# Side-chain swaps in a minibinder against a Nitritalea halalkaliphila glycosidase

The binder covers a largely helical face of the glycosidase, where leucines and tyrosines form a nonpolar strip bordered by charged residues, loops and nearby strands. It is a 92-residue, three-helix protein that makes contact mainly through helices 1 and 3.

Target sequence: MNGGAFDGGQLSTEERELRAYYRKLLQLTLKEPAFSGSYASLHGFNRQHTKWYNDRVYSFVRWQGEERILVVSNFSASDSYGFELQLPEELVRTWAWKPGTYAVEELLEGVSMPALQVEDRATIRVDLAPLQSLVLRLPA

Starting binder: SEEARREARRLWREFQREALKIARKFMREFQREYEKGNIRKMRRLLRDFRRKIRRLIRRVFRGNRELRREADDELEEFVEGMEKFIDKLEAQ

A model of the two together, with the target as the first chain:
Amino acid sequence: MNGGAFDGGQLSTEERELRAYYRKLLQLTLKEPAFSGSYASLHGFNRQHTKWYNDRVYSFVRWQGEERILVVSNFSASDSYGFELQLPEELVRTWAWKPGTYAVEELLEGVSMPALQVEDRATIRVDLAPLQSLVLRLPA
Amino acid sequence: SEEARREARRLWREFQREALKIARKFMREFQREYEKGNIRKMRRLLRDFRRKIRRLIRRVFRGNRELRREADDELEEFVEGMEKFIDKLEAQ
Repeated sequence: MNGGAFDGGQLSTEERELRAYYRKLLQLTLKEPAFSGSYASLHGFNRQHTKWYNDRVYSFVRWQGEERILVVSNFSASDSYGFELQLPEELVRTWAWKPGTYAVEELLEGVSMPALQVEDRATIRVDLAPLQSLVLRLPA
Repeated sequence: SEEARREARRLWREFQREALKIARKFMREFQREYEKGNIRKMRRLLRDFRRKIRRLIRRVFRGNRELRREADDELEEFVEGMEKFIDKLEAQ
């Protein structure tokens, strides 16, 4: 029995506050001057539905017009994580994506990425070394 | 004009790509010093981050005062928030 084990929701107040600053930093670096574009966190959905996703990871999307950017970050200094990151059905509908397989470009370091698989939800395999972030251009 | 909008979009994409690289390095180094409790190094990293981003803003947006001002304002707001966070840690 593990009634007190870390479950990804037991970060200290300071740790949660620092992660909020990291999230704000990533969001600001993706902002254009005239862009008040749409935003959606993927964190709650993936915490509920994605095995191995946890509170040391954070993910979100921002979009304006046909430009759609997915950010996923590992805030652990020591652990690597890998999982099938999901975009919920509401986003697939919002972007009017058709079922299929789509190439994804990683914008920060040019990491080779597997394809995005689109059905009712969309999924893409991500692997994150300690403190790694991926910035992904999603299909138009 | 359409040409002016295209140029602004190009400048922003250049800025974003380089800024994200700087931000990732900052987050990595800041997290390490936070875990060590090293307040002095955290402040130094934030100052260095601010300096690097301001240089990038001035270089990329040198021909567009409005974009430069907007980017500077966002940077200063972020730095101010992080300085307050560090101040709270030091007071403990």

All structures and binding outcomes here are computed, not measured. Each step modifies the incumbent, the best design so far, and is compared with it.

## Step 1: W12R

Binder W12, in helix 1, packs against target K31, E32 and P33. Predicted binding after W12R is reduced, and the swap is dropped. The variant has no reliable pose. Flexible, charged arginine probably cannot replace the broad indole ring against this loop.

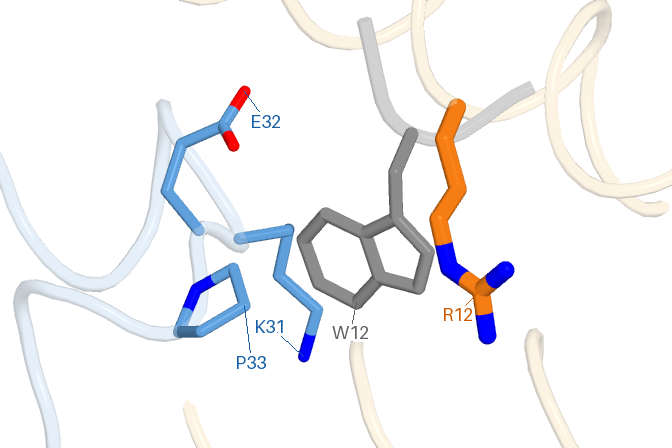
W12R near target K31, E32 and P33, with the old side chain gray, the new one orange and target residues blue. Throughout, dashed lines are the polar contacts of just the one model drawn; a bond that most other predictions lack is treated as absent in the text.

## Step 2: F30Y

Binder F30, in helix 1, rests on target L18. With F30Y, modelled binding suffers, so phenylalanine stays. No dependable placement emerges, but the added hydroxyl may be poorly suited to this nonpolar contact.

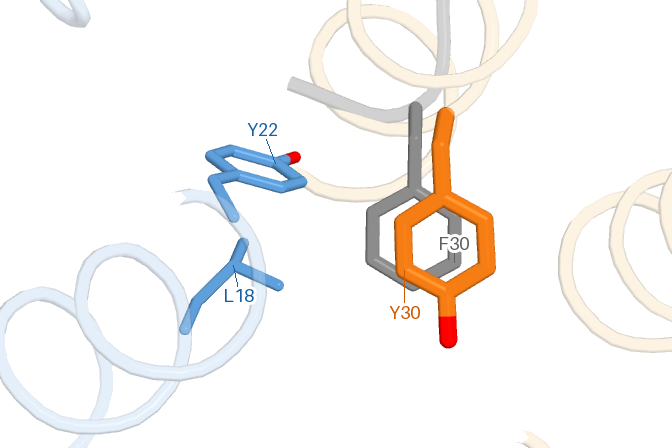
F30Y near target L18 and Y22.

## Step 3: E35G+E74M

Binder E35, in helix 1, grazes target A77, while E74, in helix 3, forms a salt bridge with target K31. The pair is expected to weaken binding and is discarded. The pose is uncertain. Glycine may loosen the helix, and methionine cannot form the bridge, but their effects are not separable.

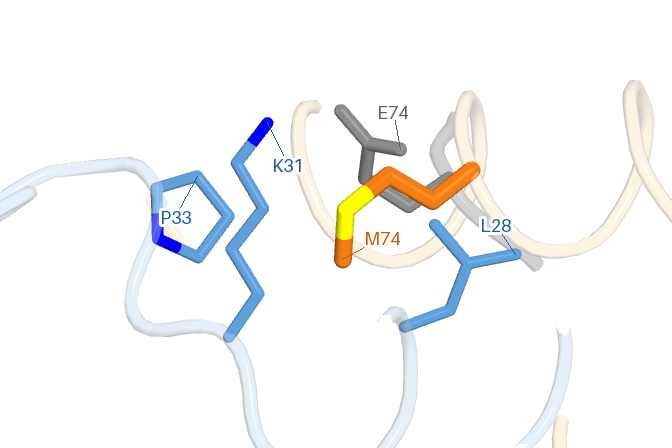
E74M near target L28, K31 and P33.

## Step 4: L20H

Binder L20, in helix 1, packs against target T29, L30 and V135. The swap makes the computed hold much tighter and gives a new incumbent.

H20 lies against target L108 and S133 instead. Binder R24 gives up target L108 and its salt bridge with E109, gaining a hydrogen bond to the P130 backbone and packing on L131. Binder M27 also reaches L131, while K21 loses L108. The polar ring plausibly suits this mixed patch, and the rearranged neighbors may share the credit.

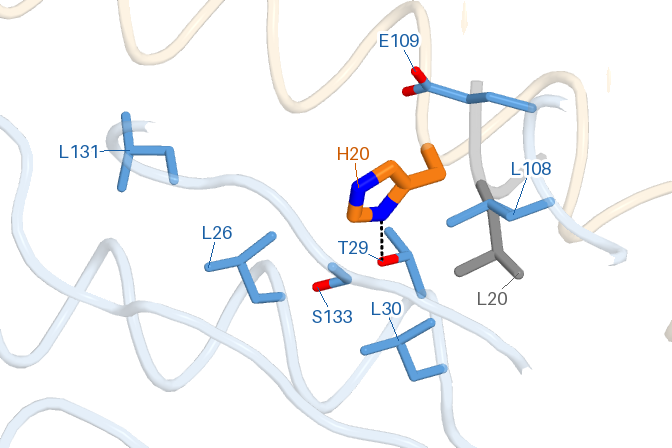
L20H among target T29, L30, L108 and S133.

## Step 5: A71V

Binder A71, in helix 3, has no persistent target contact. Predicted binding with A71V improves, and the swap is kept. Valine only brushes target P33, while binder M82 gains contact with target L18. The extra bulk may adjust how helix 3 sits, although so light a touch explains little.

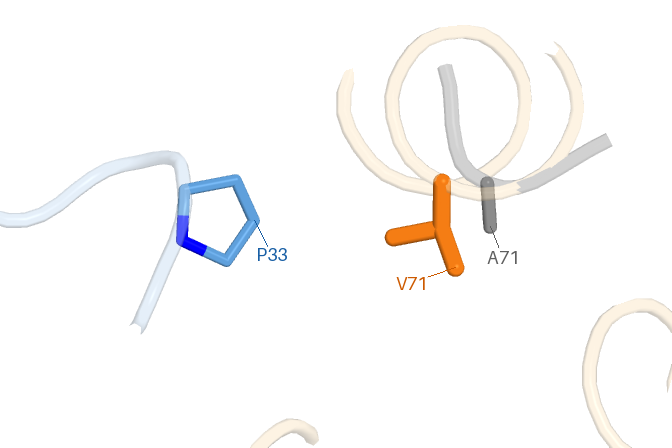
A71V beside target P33.

## Step 6: E35V

In the incumbent, binder E35 makes no lasting contact with the target. Modelled binding after E35V is reduced, so glutamate remains. Valine makes none either, leaving the interface without an explanation. Its branched side chain may be less comfortable in the helix.

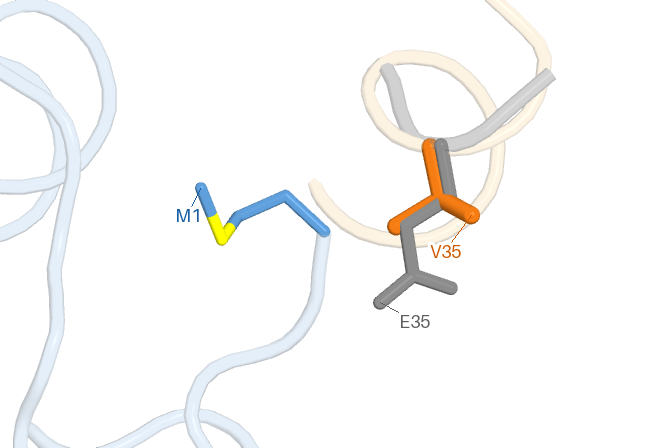
E35V with target M1.

## Step 7: R9I+W12R

Binder R9, in helix 1, hydrogen-bonds to target Q64 and forms a salt bridge with E67. Binder W12 now covers target T29 as well as K31 through P33. Predicted binding suffers badly, and the pair is rejected.

I9 makes no steady contact, and R12 retains only target K31. Farther away, binder M27 loses target L26 and L131, and binder Q31 stops packing on Y22, though new contacts form with the target's Y22 and L28. W12R is already unfavorable alone in step 1, and the share due to R9I is unknown.

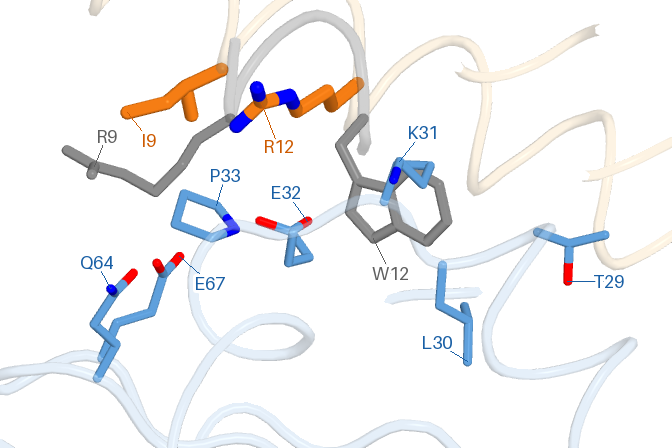
R9I+W12R near target T29 through P33, Q64 and E67.

## Step 8: F26N

Binder F26, in helix 1, packs against target L25. F26N is expected to weaken binding greatly and is not retained. The model cannot place the variant with confidence. A small polar amide likely leaves a gap where the ring helps enclose the leucine.

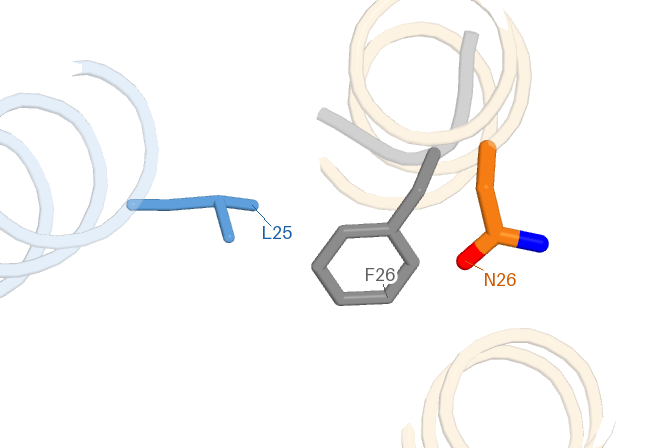
F26N beside target L25, overlaid on the earlier design's pose.

## Step 9: R28T+K88R

Binder R28, in helix 1, only skims target L131, and K88, in helix 3, forms a salt bridge with target E17. Together the swaps tighten the computed hold, and both enter the incumbent. T28 still skims L131, and R88 keeps the bridge. Arginine may pair better with the carboxylate, but the contacts are unchanged and neither swap is tested alone.

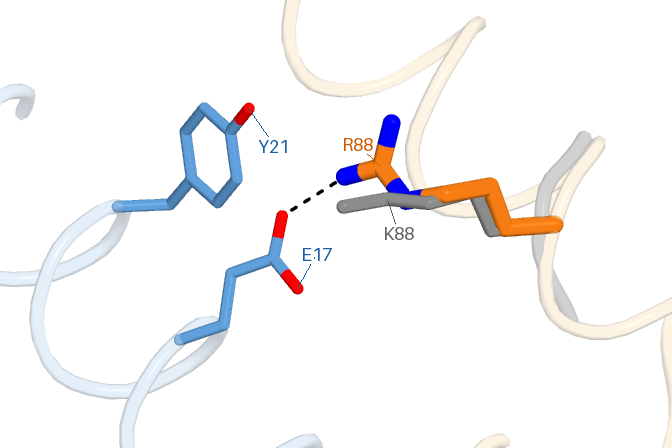
K88R near target E17 and Y21.

## Step 10: E14Q

The binder's E14, in helix 1, has no steady partner on the target. Predicted binding with E14Q holds about level, and the incumbent stands. Glutamine also stays clear of the target, suggesting that this charge matters little.

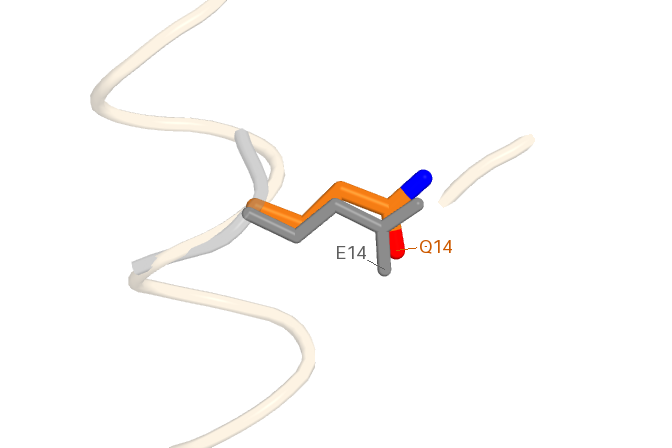
E14Q, with no target residue close enough to draw.

## Step 11: E35R

Binder E35 still lacks a regular target contact. Modelled binding after E35R is essentially unchanged, and the swap is not adopted. Arginine finds no partner either. Since charge reversal is tolerated and valine is not, this position may simply prefer a polar, helix-friendly residue.

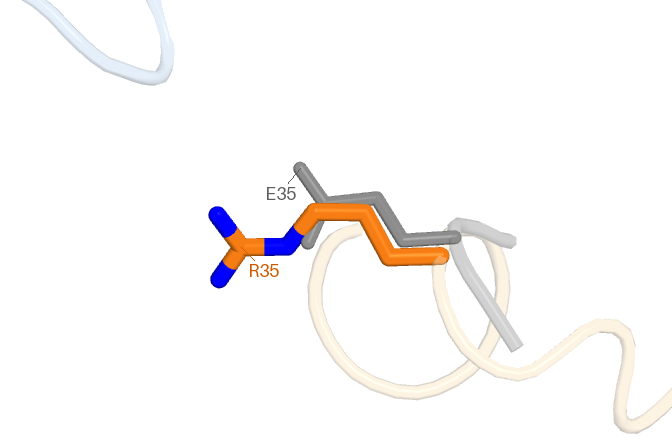
E35R, with no target residue within drawing range.

## Step 12: G81W+F85M

In helix 3, the backbone of binder G81 hydrogen-bonds to target Y21, and F85 packs against target E14, E17, L18 and Y21. Computed binding suffers severely, so both original residues stay. No trustworthy pose results. Tryptophan may crowd Y21, and methionine may cover less of the helix, so either could be responsible.

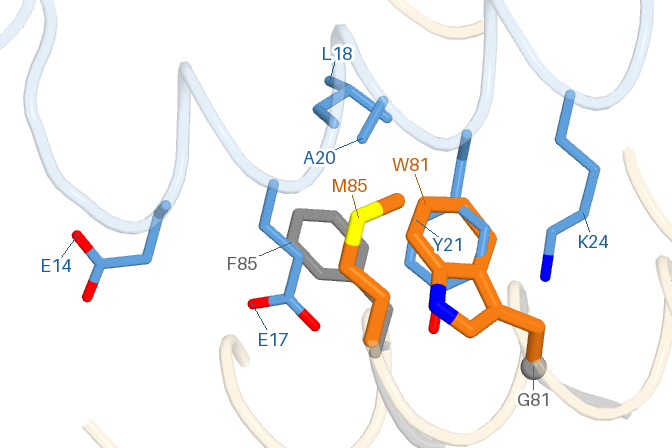
G81W+F85M near target E14, E17, L18 and Y21, overlaid on the earlier design's pose.

## Step 13: E74Q

Binder E74 now packs against target L28, without its original salt bridge. E74Q is expected to strengthen binding and joins the incumbent. Glutamine keeps the L28 contact, and binder H20 gains a hydrogen bond to target T29. A neutral amide probably costs less than an unpaired charge beside a leucine.

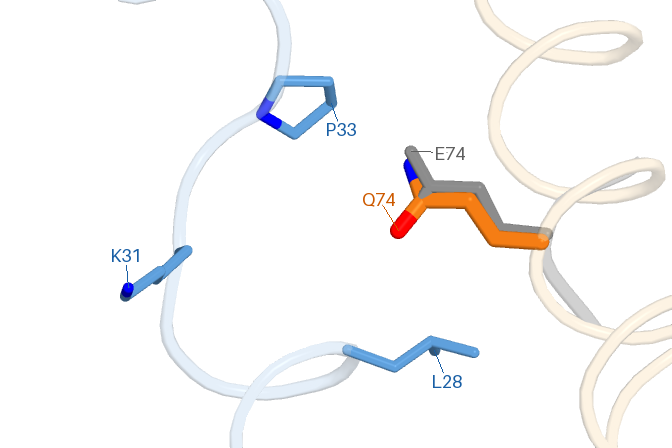
E74Q near target L28, K31 and P33.

## Step 14: E70I

Binder E70, in helix 3, lies against target P33. The swap makes the predicted hold much looser and is discarded. Without a reliable pose, the cause is unclear. Branched, nonpolar isoleucine may fit this edge of the interface less well than flexible glutamate.

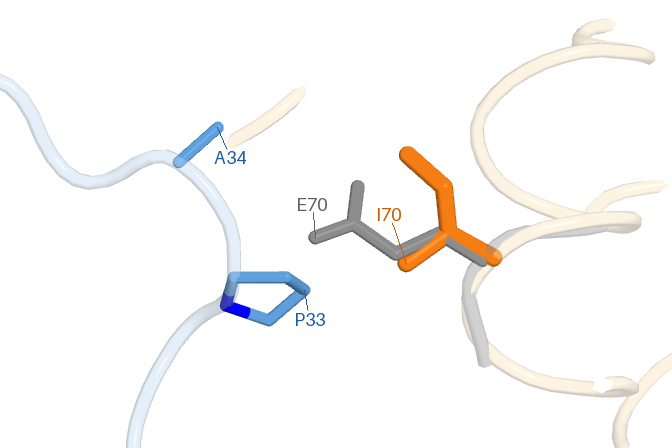
E70I near target P33 and A34, overlaid on the earlier design's pose.

## Step 15: F30R

Binder F30 continues to pack against target L18. Modelled binding with F30R worsens sharply, and the incumbent is retained. The variant's placement is uncertain. As with tyrosine, the likely problem is a polar group at a nonpolar contact, here with a full charge.

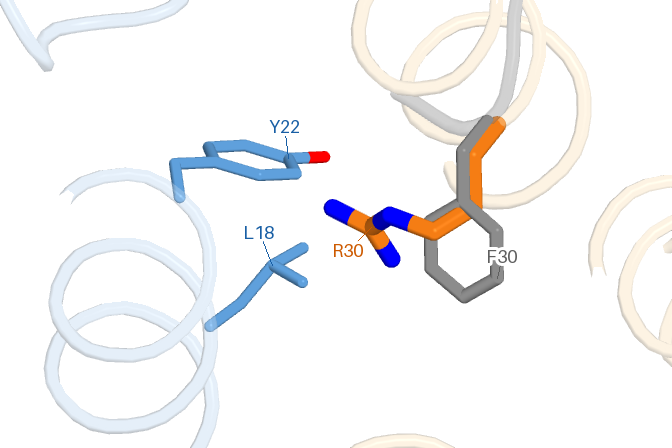
F30R near target L18 and Y22, overlaid on the earlier design's pose.

## Step 16: W12F

Binder W12 now spans target T29 through P33. Predicted binding after W12F is greatly reduced, so tryptophan stays. Phenylalanine reaches only P33. Binder F15 loses target L28, and Q16 loses target L108 and its hydrogen bond to the T29 backbone, while gaining packing on L30. Aromaticity alone seems insufficient, which points to the indole's size and shape.

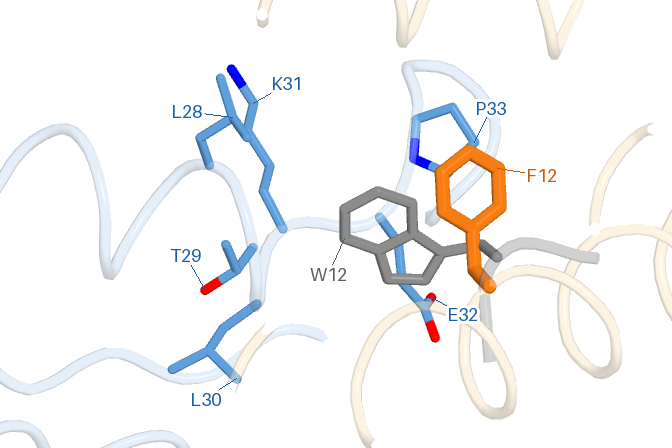
W12F beside target L28 through P33.

## Step 17: R17W+Q31P

In helix 1, binder R17 lightly touches target L107 and L108. Binder Q31 hydrogen-bonds to target Y22 through both backbone and side chain, and packs against Y22 and A77. Computed binding suffers heavily, and the pair is dropped. No convincing pose is found. Proline removes the amide side chain and probably distorts the helix, but a contribution from R17W cannot be excluded.

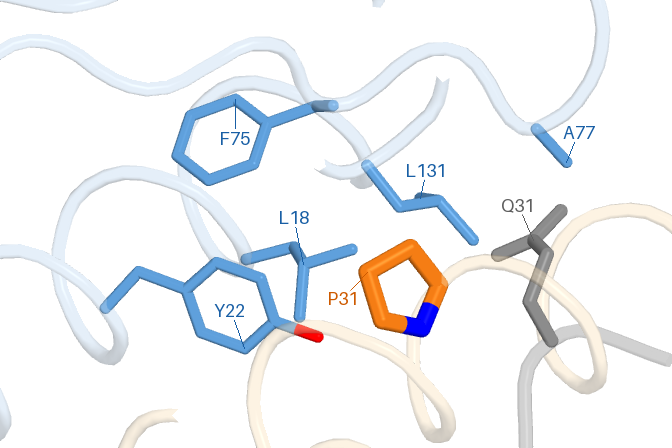
Q31P near target L18, Y22, A77 and L131.

## The final design: L20H+R28T+A71V+E74Q+K88R

The best design is the incumbent from step 13. It has a confidently modelled interface and is predicted to bind far better than the start.

Final binder: SEEARREARRLWREFQREAHKIARKFMTEFQREYEKGNIRKMRRLLRDFRRKIRRLIRRVFRGNRELRREVDDQLEEFVEGMEKFIDRLEAQ

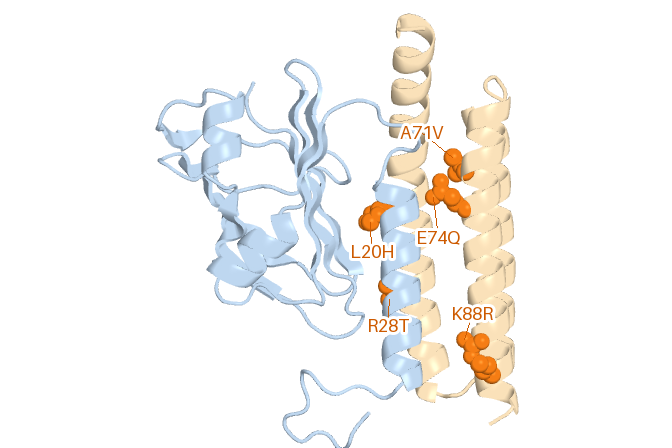
The final complex, with the target pale blue, the binder pale orange and side chains that differ from the start as orange spheres.

## What the predictions favor

The predictions favor nonpolar cover for the target's L18, Y21, Y22 and L25, supplied by binder F26, M27, F30, F78, M82 and F85. Of these, only F26 and F30 are tested singly, and both prefer phenylalanine to the more polar replacements tried. Binder position 12 needs the breadth of tryptophan across target T29 through P33.

Around this core, the models favor histidine at binder position 20, neutral glutamine at 74, valine at 71 and glutamate at 70. The best design also pairs binder R13 with target E67 and R88 with target E17, and keeps hydrogen bonds from binder R9, Q16, R24, Q31 and G81.

The swaps to avoid shrink the aromatic contacts, add polarity to them, or put branched nonpolar residues at binder positions 35 and 70. Bulk at 81 and proline at 31 are also suspect, although each is tested only in a pair. Changing the charge at binder positions 14 and 35, which lack steady target contacts, brings no predicted gain.